# Side-chain replacements in a minibinder for a mycobacterial RNA pseudouridylate synthase

The target is an RNA pseudouridylate synthase from Mycobacterium, possibly just one domain of it. The site is an exposed beta strand and its surrounding loops, where a 65-residue minibinder lays a strand of its own and rests a helix alongside.

Target: MRLRRELDLPELSPAHRLDRLTAGVLMFTVRRALRGRYQTLFSRGAARKTYLARATGVPTVVLPTLVQSRIIKRRGCLQAVEEPGEPNAATLIEDLGDGLYRLTPRTGRTHQLRVHMASLGVPIDGDPLYPNVVDVAPDDFSTPLQLLAHTLEFVDPVTGLPRRFVSRRSLG

Starting binder: PEPLLRVRLSPNFIIVDLLPEAFVGPDGERDYDAVIADILRLLASLSPEQRNRPDGVYLYTEEDR

A model of the two together, with the target as the first chain:
Amino acid sequence: MRLRRELDLPELSPAHRLDRLTAGVLMFTVRRALRGRYQTLFSRGAARKTYLARATGVPTVVLPTLVQSRIIKRRGCLQAVEEPGEPNAATLIEDLGDGLYRLTPRTGRTHQLRVHMASLGVPIDGDPLYPNVVDVAPDDFSTPLQLLAHTLEFVDPVTGLPRRFVSRRSLG
Amino acid sequence: PEPLLRVRLSPNFIIVDLLPEAFVGPDGERDYDAVIADILRLLASLSPEQRNRPDGVYLYTEEDR
């Protein structure tokens, strides 16, 4: 098949990651020569990522707040955990009303948004891992995680132009 | 039904707006090779004019054929 060559996309590669269950906006780089420039947006925190989450309950603190903690994910464990020590994760959490929250991570630790929402007493609706692991079949999407990568904003490192992309999806 | 994938092209990058159901890897991580395959399949269904619009095009894998 010559599809990659005919479309001139032989080097299509993700610029950053989303958790398996997270819906929304994800960027892919087209050419290997530019991969480093776009991936650096995410590793330096120069891209602004805005998430929406739905959760039931009352937060244990007044919002908005910047949640900071040290998050570790060990191989073989389903959950990431918070542990004592120098923070390596930071998330701005804002209450939008009616169980809707805006999450702005400043870092990209594994499951960070899910861990931070749960730590405030408002675990994200539909989360099979936080606060407690629930035995859900891998192909069971009947209770989807209510987390959306809603907006991606950055200054294009190649053109210098501001870019803004908004998901057309909504939370249930 | 809601499409699993929507694509917006630019000369140097592609933006995808996805649902999680179809892209599960063996370790419970997202299968990015499967996402890339679906991007390529979707783009192959478009004319050169549709792919080359200067403002980008949001395309649905299941609804825009």

All structures and binding outcomes here come from computation, and none has been measured. Each mutant is compared with the parent, meaning the best design so far. Replacements are always in the binder.

## E to Q at position 2, P to F at position 11

Both are loop residues: E2 forms a salt bridge with target R169, while P11 only grazes target V30. The mutant is expected to be a weaker binder. Q2 keeps a hydrogen bond to R169 without the charge pairing, and F11 makes little contact. Losing the salt bridge may hurt, but so may losing proline's rigidity.

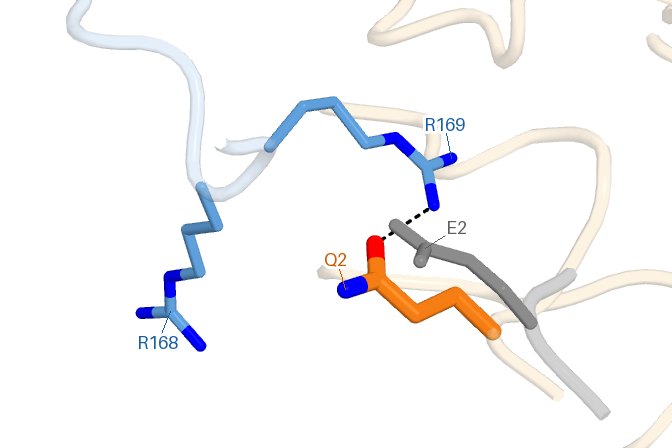
E to Q at position 2 near target R168 and R169, with the old side chain gray, the new one orange and target residues blue. Here and below, any dashes link polar atoms that lie close in one sampled model; the text counts only contacts that most of the models share.

## I to L at position 36

I36, in the first helix, packs against target L12 and F28. With leucine, a weaker binder is expected. L36 reaches target R4 and keeps L12 but leaves F28, and binder Y32 loses target P14 and F28. Isoleucine's branching probably fits this hydrophobic patch better.

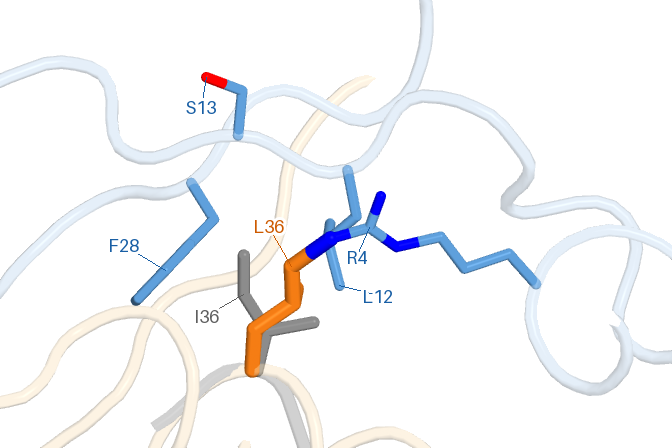
I to L at position 36, with target R4, L12 and F28.

## L to E at position 19

L19, just past the pairing strand, lies against target R169. This mutant is expected to bind more weakly. E19 makes a salt bridge with R169, but binder E2 loses its own, so the new charge seems merely to displace an existing partner.

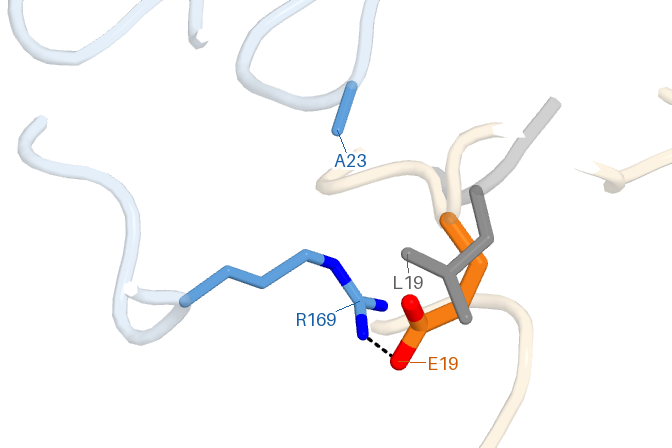
L to E at position 19, beside target A23 and R169.

## P to A at position 20, V to I at position 35

Loop residue P20 touches target L21 and A23, and helix residue V35 touches target F28. The pair is expected to give a stronger binder and becomes the parent. A20 keeps A23, I35 keeps F28, and binder V16 and L40 gain target L26 and L12, respectively. A more flexible loop or fuller helix packing could explain it; neither replacement is tested alone.

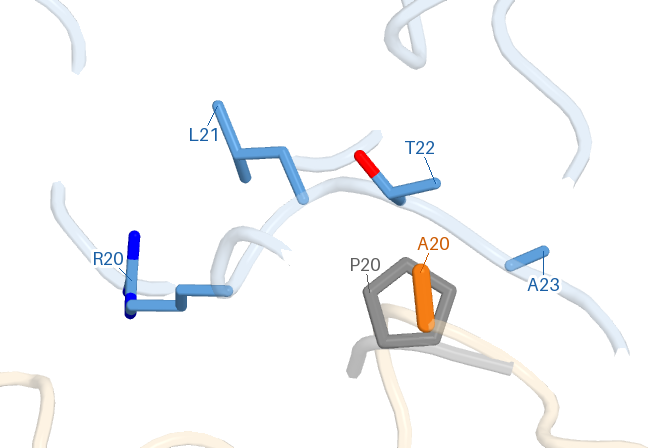
P to A at position 20, with target R20, L21, T22 and A23.

## L to M at position 5

L5, in the first strand, only brushes target R169. The mutant is expected to be a stronger binder, so M5 is carried forward with A20 and I35. Methionine is just as peripheral, and the contacts do not explain the gain.

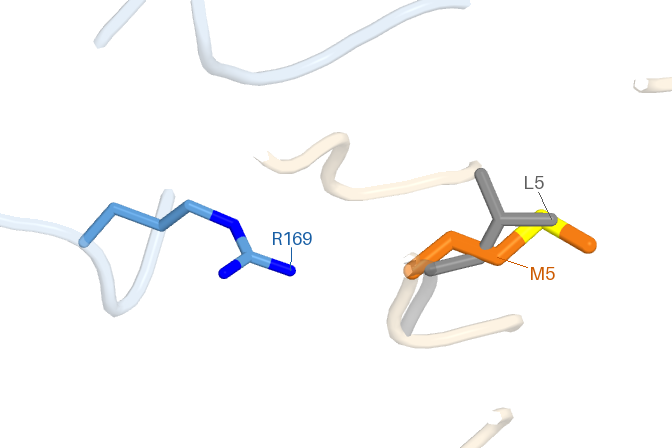
L to M at position 5, near target R169.

## A to L at position 44

In the parent, helix residue A44 has no lasting contact with the target. Expected binding is about the same with leucine, and the parent stays. L44 reaches target L9, but packing at this rim apparently adds little.

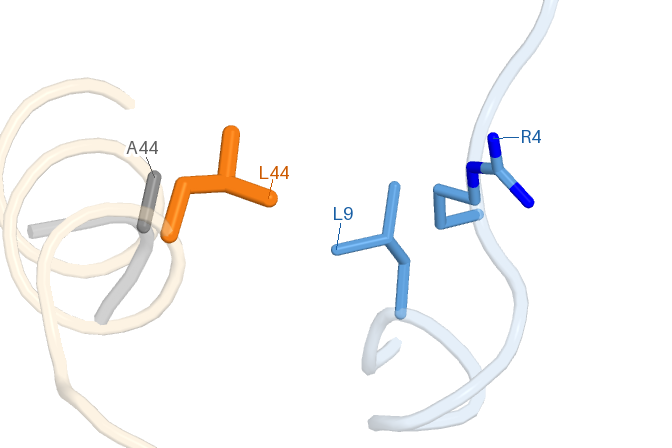
A to L at position 44, with target R4 and L9.

## N to D at position 12, L to F at position 18

Loop residue N12 pairs its backbone with target V30 and touches L34 and Y38. L18, on the pairing strand, packs on target L26 and makes backbone hydrogen bonds to G24 and R169. A much weaker binder is expected. D12 adds a salt bridge to target R31, while F18 adds packing on target L18 but loses the R169 bond. The ring may crowd the strand's end, though aspartate could also contribute.

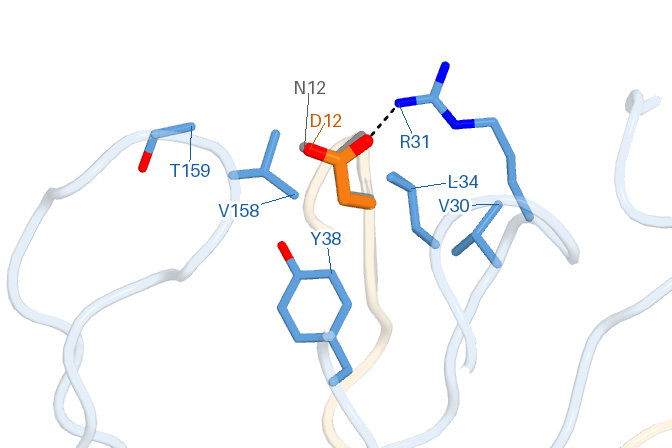
N to D at position 12, with target V30, R31, L34 and Y38.

## L to V at position 18, S to G at position 45

Binder L18 contacts target G24, L26 and R169, whereas helix residue S45 has no steady partner. The mutant is expected to be a comparable binder and is not kept. V18 gives up the L26 packing but holds both backbone bonds, which may matter more. G45 stays off the interface.

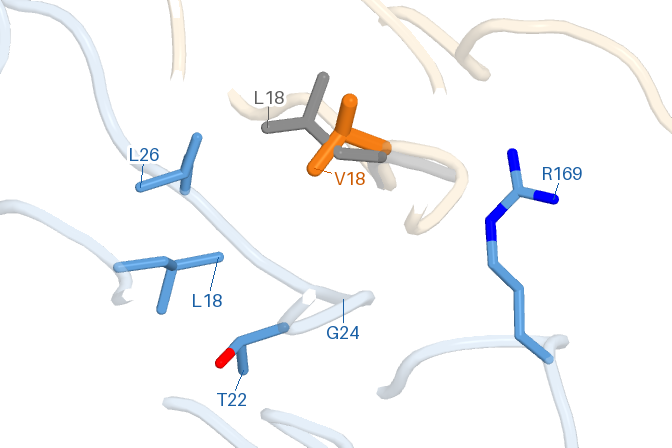
L to V at position 18, with target G24, L26 and R169.

## L to V at position 18

Here the leucine touching target G24, L26 and R169 is replaced alone. Expected binding is essentially unchanged, so the parent stands. The backbone bonds again survive, suggesting that this side chain's contact with L26 is dispensable.

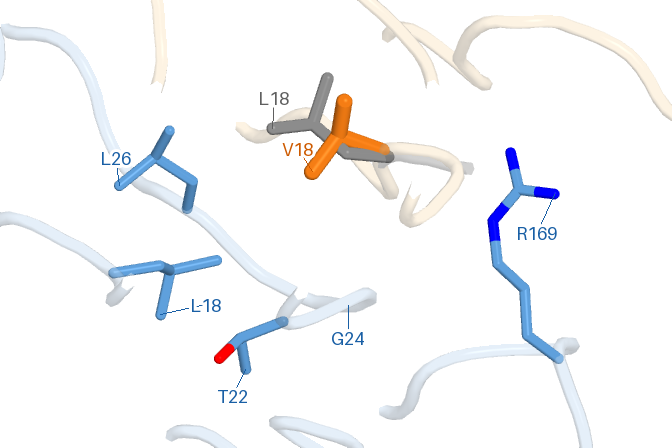
L to V at position 18, among target L18, G24, L26 and R169.

## R to M at position 30

In the parent, loop residue R30 hydrogen-bonds to the backbone of target T22. The mutant is expected to be neither a stronger nor a weaker binder, and R30 stays. M30 packs on target L18 instead, while binder Y32 loses target F28. Gains and losses may roughly cancel.

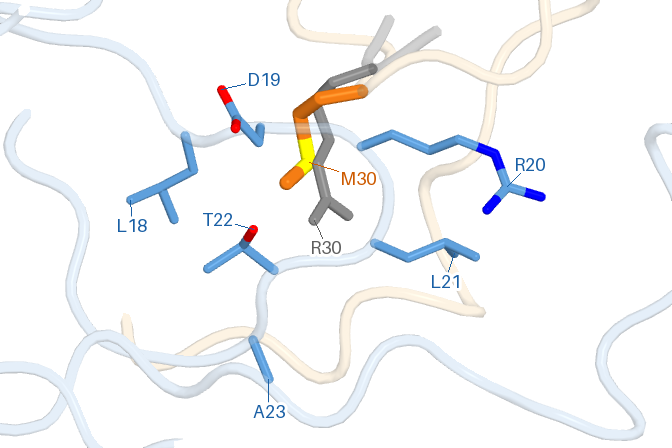
R to M at position 30, with target L18 and T22.

## L to R at position 43

Helix residue L43 rests on target L7. Arginine is expected to make a weaker binder. R43 shifts to target P10, and a charge probably suits this nonpolar edge poorly. Farther off, the strand's end loosens: binder L18 loses target L26 and R169, and A20 loses target A23.

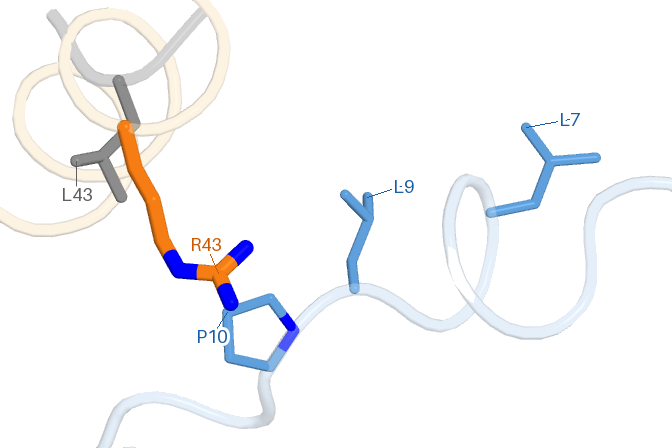
L to R at position 43, with target L7, L9 and P10.

## Y to W at position 32

Y32, in the first helix, packs against target P14, R17, L26 and F28 and hydrogen-bonds to the backbone of target L18. The mutant is expected to be a far weaker binder. W32 keeps only L26 and F28, and the strand's end loosens in the same way. The larger ring, lacking a hydroxyl, probably cannot reproduce tyrosine's fit.

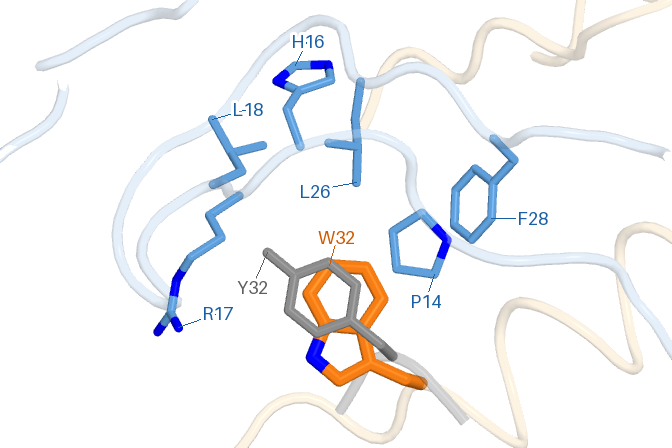
Y to W at position 32, with target P14, R17, L18, L26 and F28.

## Y to D at position 32

The same tyrosine, wedged between the target's strand and its P14 to L18 loop, becomes a small acid. A far weaker binder is expected here too. D32 scarcely reaches target P14 and R17 and forms no salt bridge. Together, these mutants suggest the pocket needs both tyrosine's ring shape and its hydrogen bond.

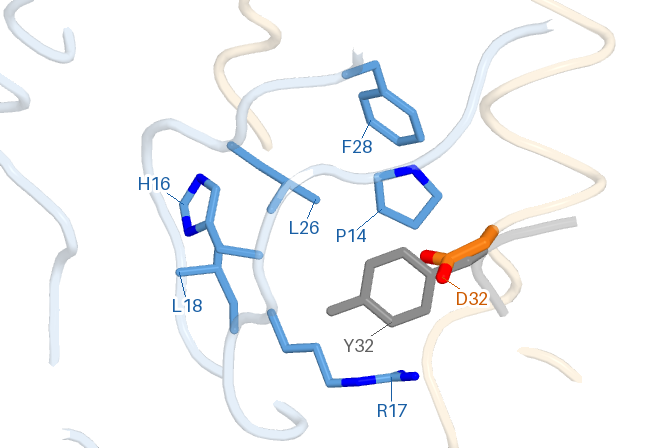
Y to D at position 32, with target P14, R17, L18, L26 and F28.

## I to T at position 14

I14, on the pairing strand, bonds to the backbone of target F28 and packs on V30. With threonine, the design is expected to be a weaker binder. The backbone bond remains, but the V30 contact goes and the strand's end loosens. Threonine is probably too small and polar for this surface.

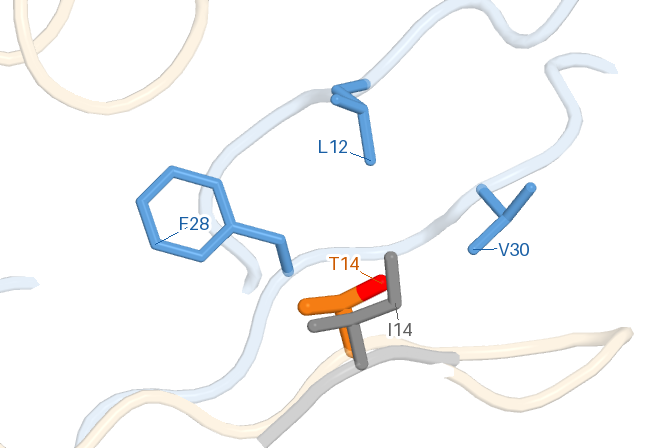
I to T at position 14, with target L12, F28 and V30.

## L to V at position 18, L to E at position 40

Binder L18 meets target G24, L26 and R169, and helix residue L40 packs on target L12. The mutant is expected to be a similar binder, leaving the parent in place. V18 behaves as before, and E40 hardly touches L12. Since valine alone is neutral, the L40 contact looks expendable.

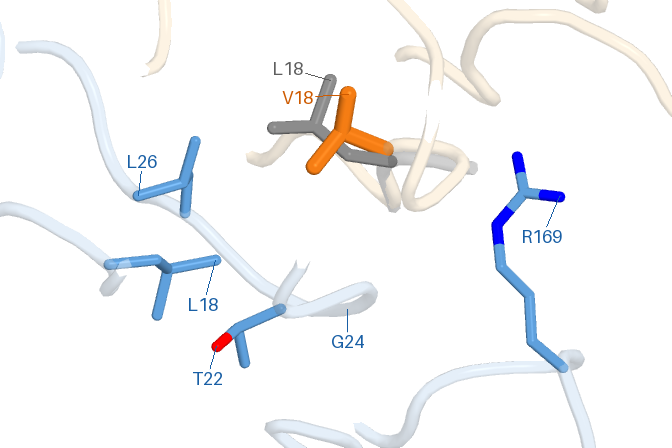
L to V at position 18, shown with target T22, G24, L26 and R169.

## F to S at position 13, A to Y at position 44

Strand residue F13 sits among target M27, Y38, F154, R163 and F165, while A44 has no steady partner. This pair is expected to yield a much weaker binder. S13 retains only M27, and Y44 reaches target L3 and L7. Emptying the aromatic pocket is the likelier cause, as position 44 tolerates leucine, but tyrosine there is not tested alone.

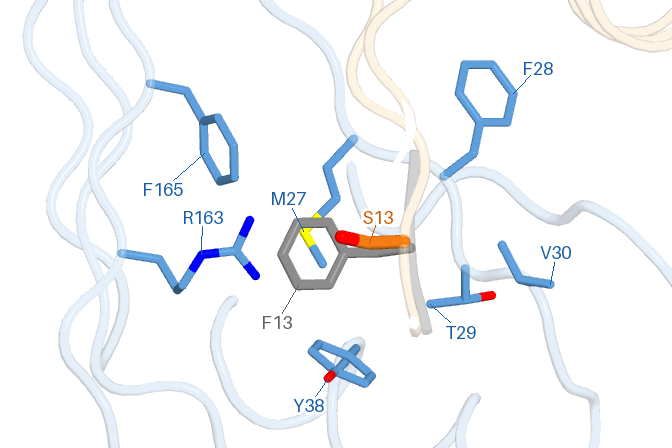
F to S at position 13, with target M27, Y38, R163 and F165.

## N to D at position 12, A to S at position 20

N12 contacts target V30, L34 and Y38, and A20 touches target L21 and A23 in this parent. The mutant is expected to be a weaker binder. D12 again pairs with target R31, while S20 hydrogen-bonds to the L21 backbone and leaves A23. The new polar contacts may not repay the cost of shedding water. Both D12 mutants fare poorly, but neither isolates it.

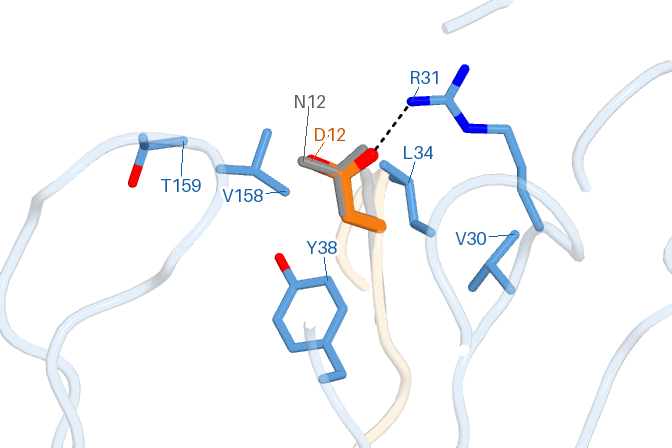
N to D at position 12, among target V30, R31, L34 and Y38.

## L to I at position 19

Binder L19 packs along target R169. Its isomer is expected to give a much weaker binder. I19 still touches R169, but its neighbours L18 and A20 lose contacts with target L26, R169 and A23. Branching close to the backbone may distort this loop. With glutamate also unfavorable, leucine's particular shape seems to matter.

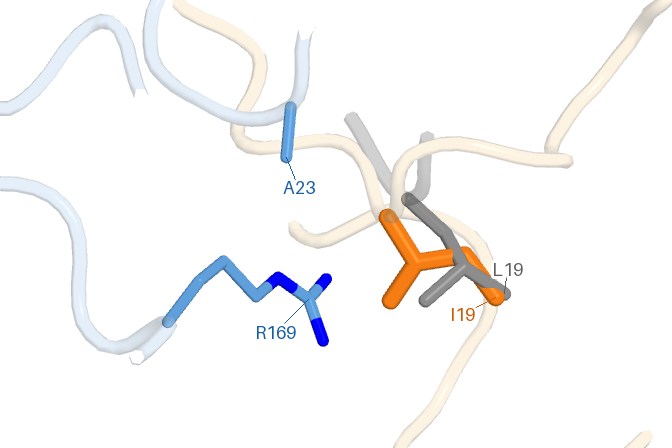
L to I at position 19, beside target A23 and R169.

## I to L at position 35, I to F at position 39

Both helix isoleucines pack on target F28, and I39 also touches L12. A far weaker binder is expected. L35 keeps F28, but F39 leaves it and lies against target L9 and L12. The bulky ring may unsettle the helix's fit, although the replacements cannot be separated.

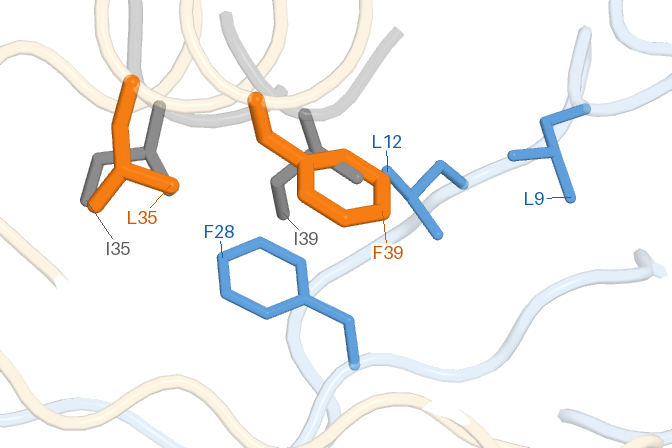
I to F at position 39 and I to L at position 35, with target L9, L12 and F28.

## The overall best design

The best design carries L to M at position 5, P to A at position 20 and V to I at position 35. It is expected to be a far stronger binder than the starting design, and its interface is predicted with confidence.

Final binder: PEPLMRVRLSPNFIIVDLLAEAFVGPDGERDYDAIIADILRLLASLSPEQRNRPDGVYLYTEEDR

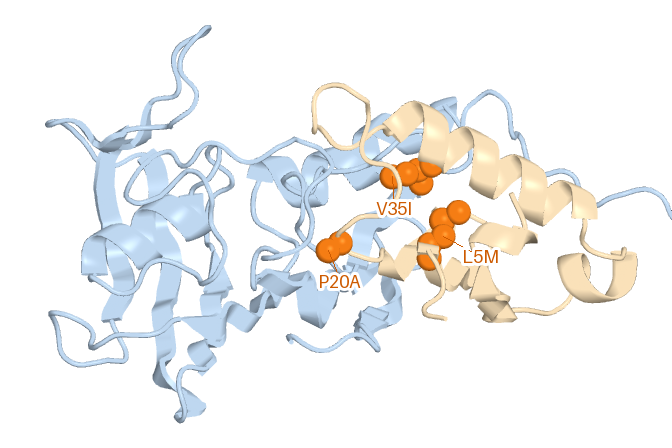
The final complex, with the target pale blue, the binder pale orange and the changed side chains as orange spheres.

## What this target wants from a binder

The predictions favor continuous backbone pairing of binder positions 12, 14, 16 and 18 with target V30, F28, L26 and G24. Along that strand they favor a hydrophobic side chain at 14 and probably an aromatic ring at 13, while 18 accepts leucine or valine. Around target R169, the best design keeps acids at 2 and 17 and leucine at 19, followed by alanine at 20.

On the helix, they favor tyrosine at 32, isoleucines at 35, 36 and 39 over target F28, and leucine at 43 against target L7. Positions 30, 40, 44 and 45 look more forgiving, and methionine at 5 is preferred for no evident reason.

Avoid replacing Y32, putting polar groups at 14 or 43, or assuming that leucine and isoleucine are interchangeable. Be wary of rings at 18 and 39, and of extra acids near the target's arginines: no mutant with a new salt bridge is predicted to bind more strongly.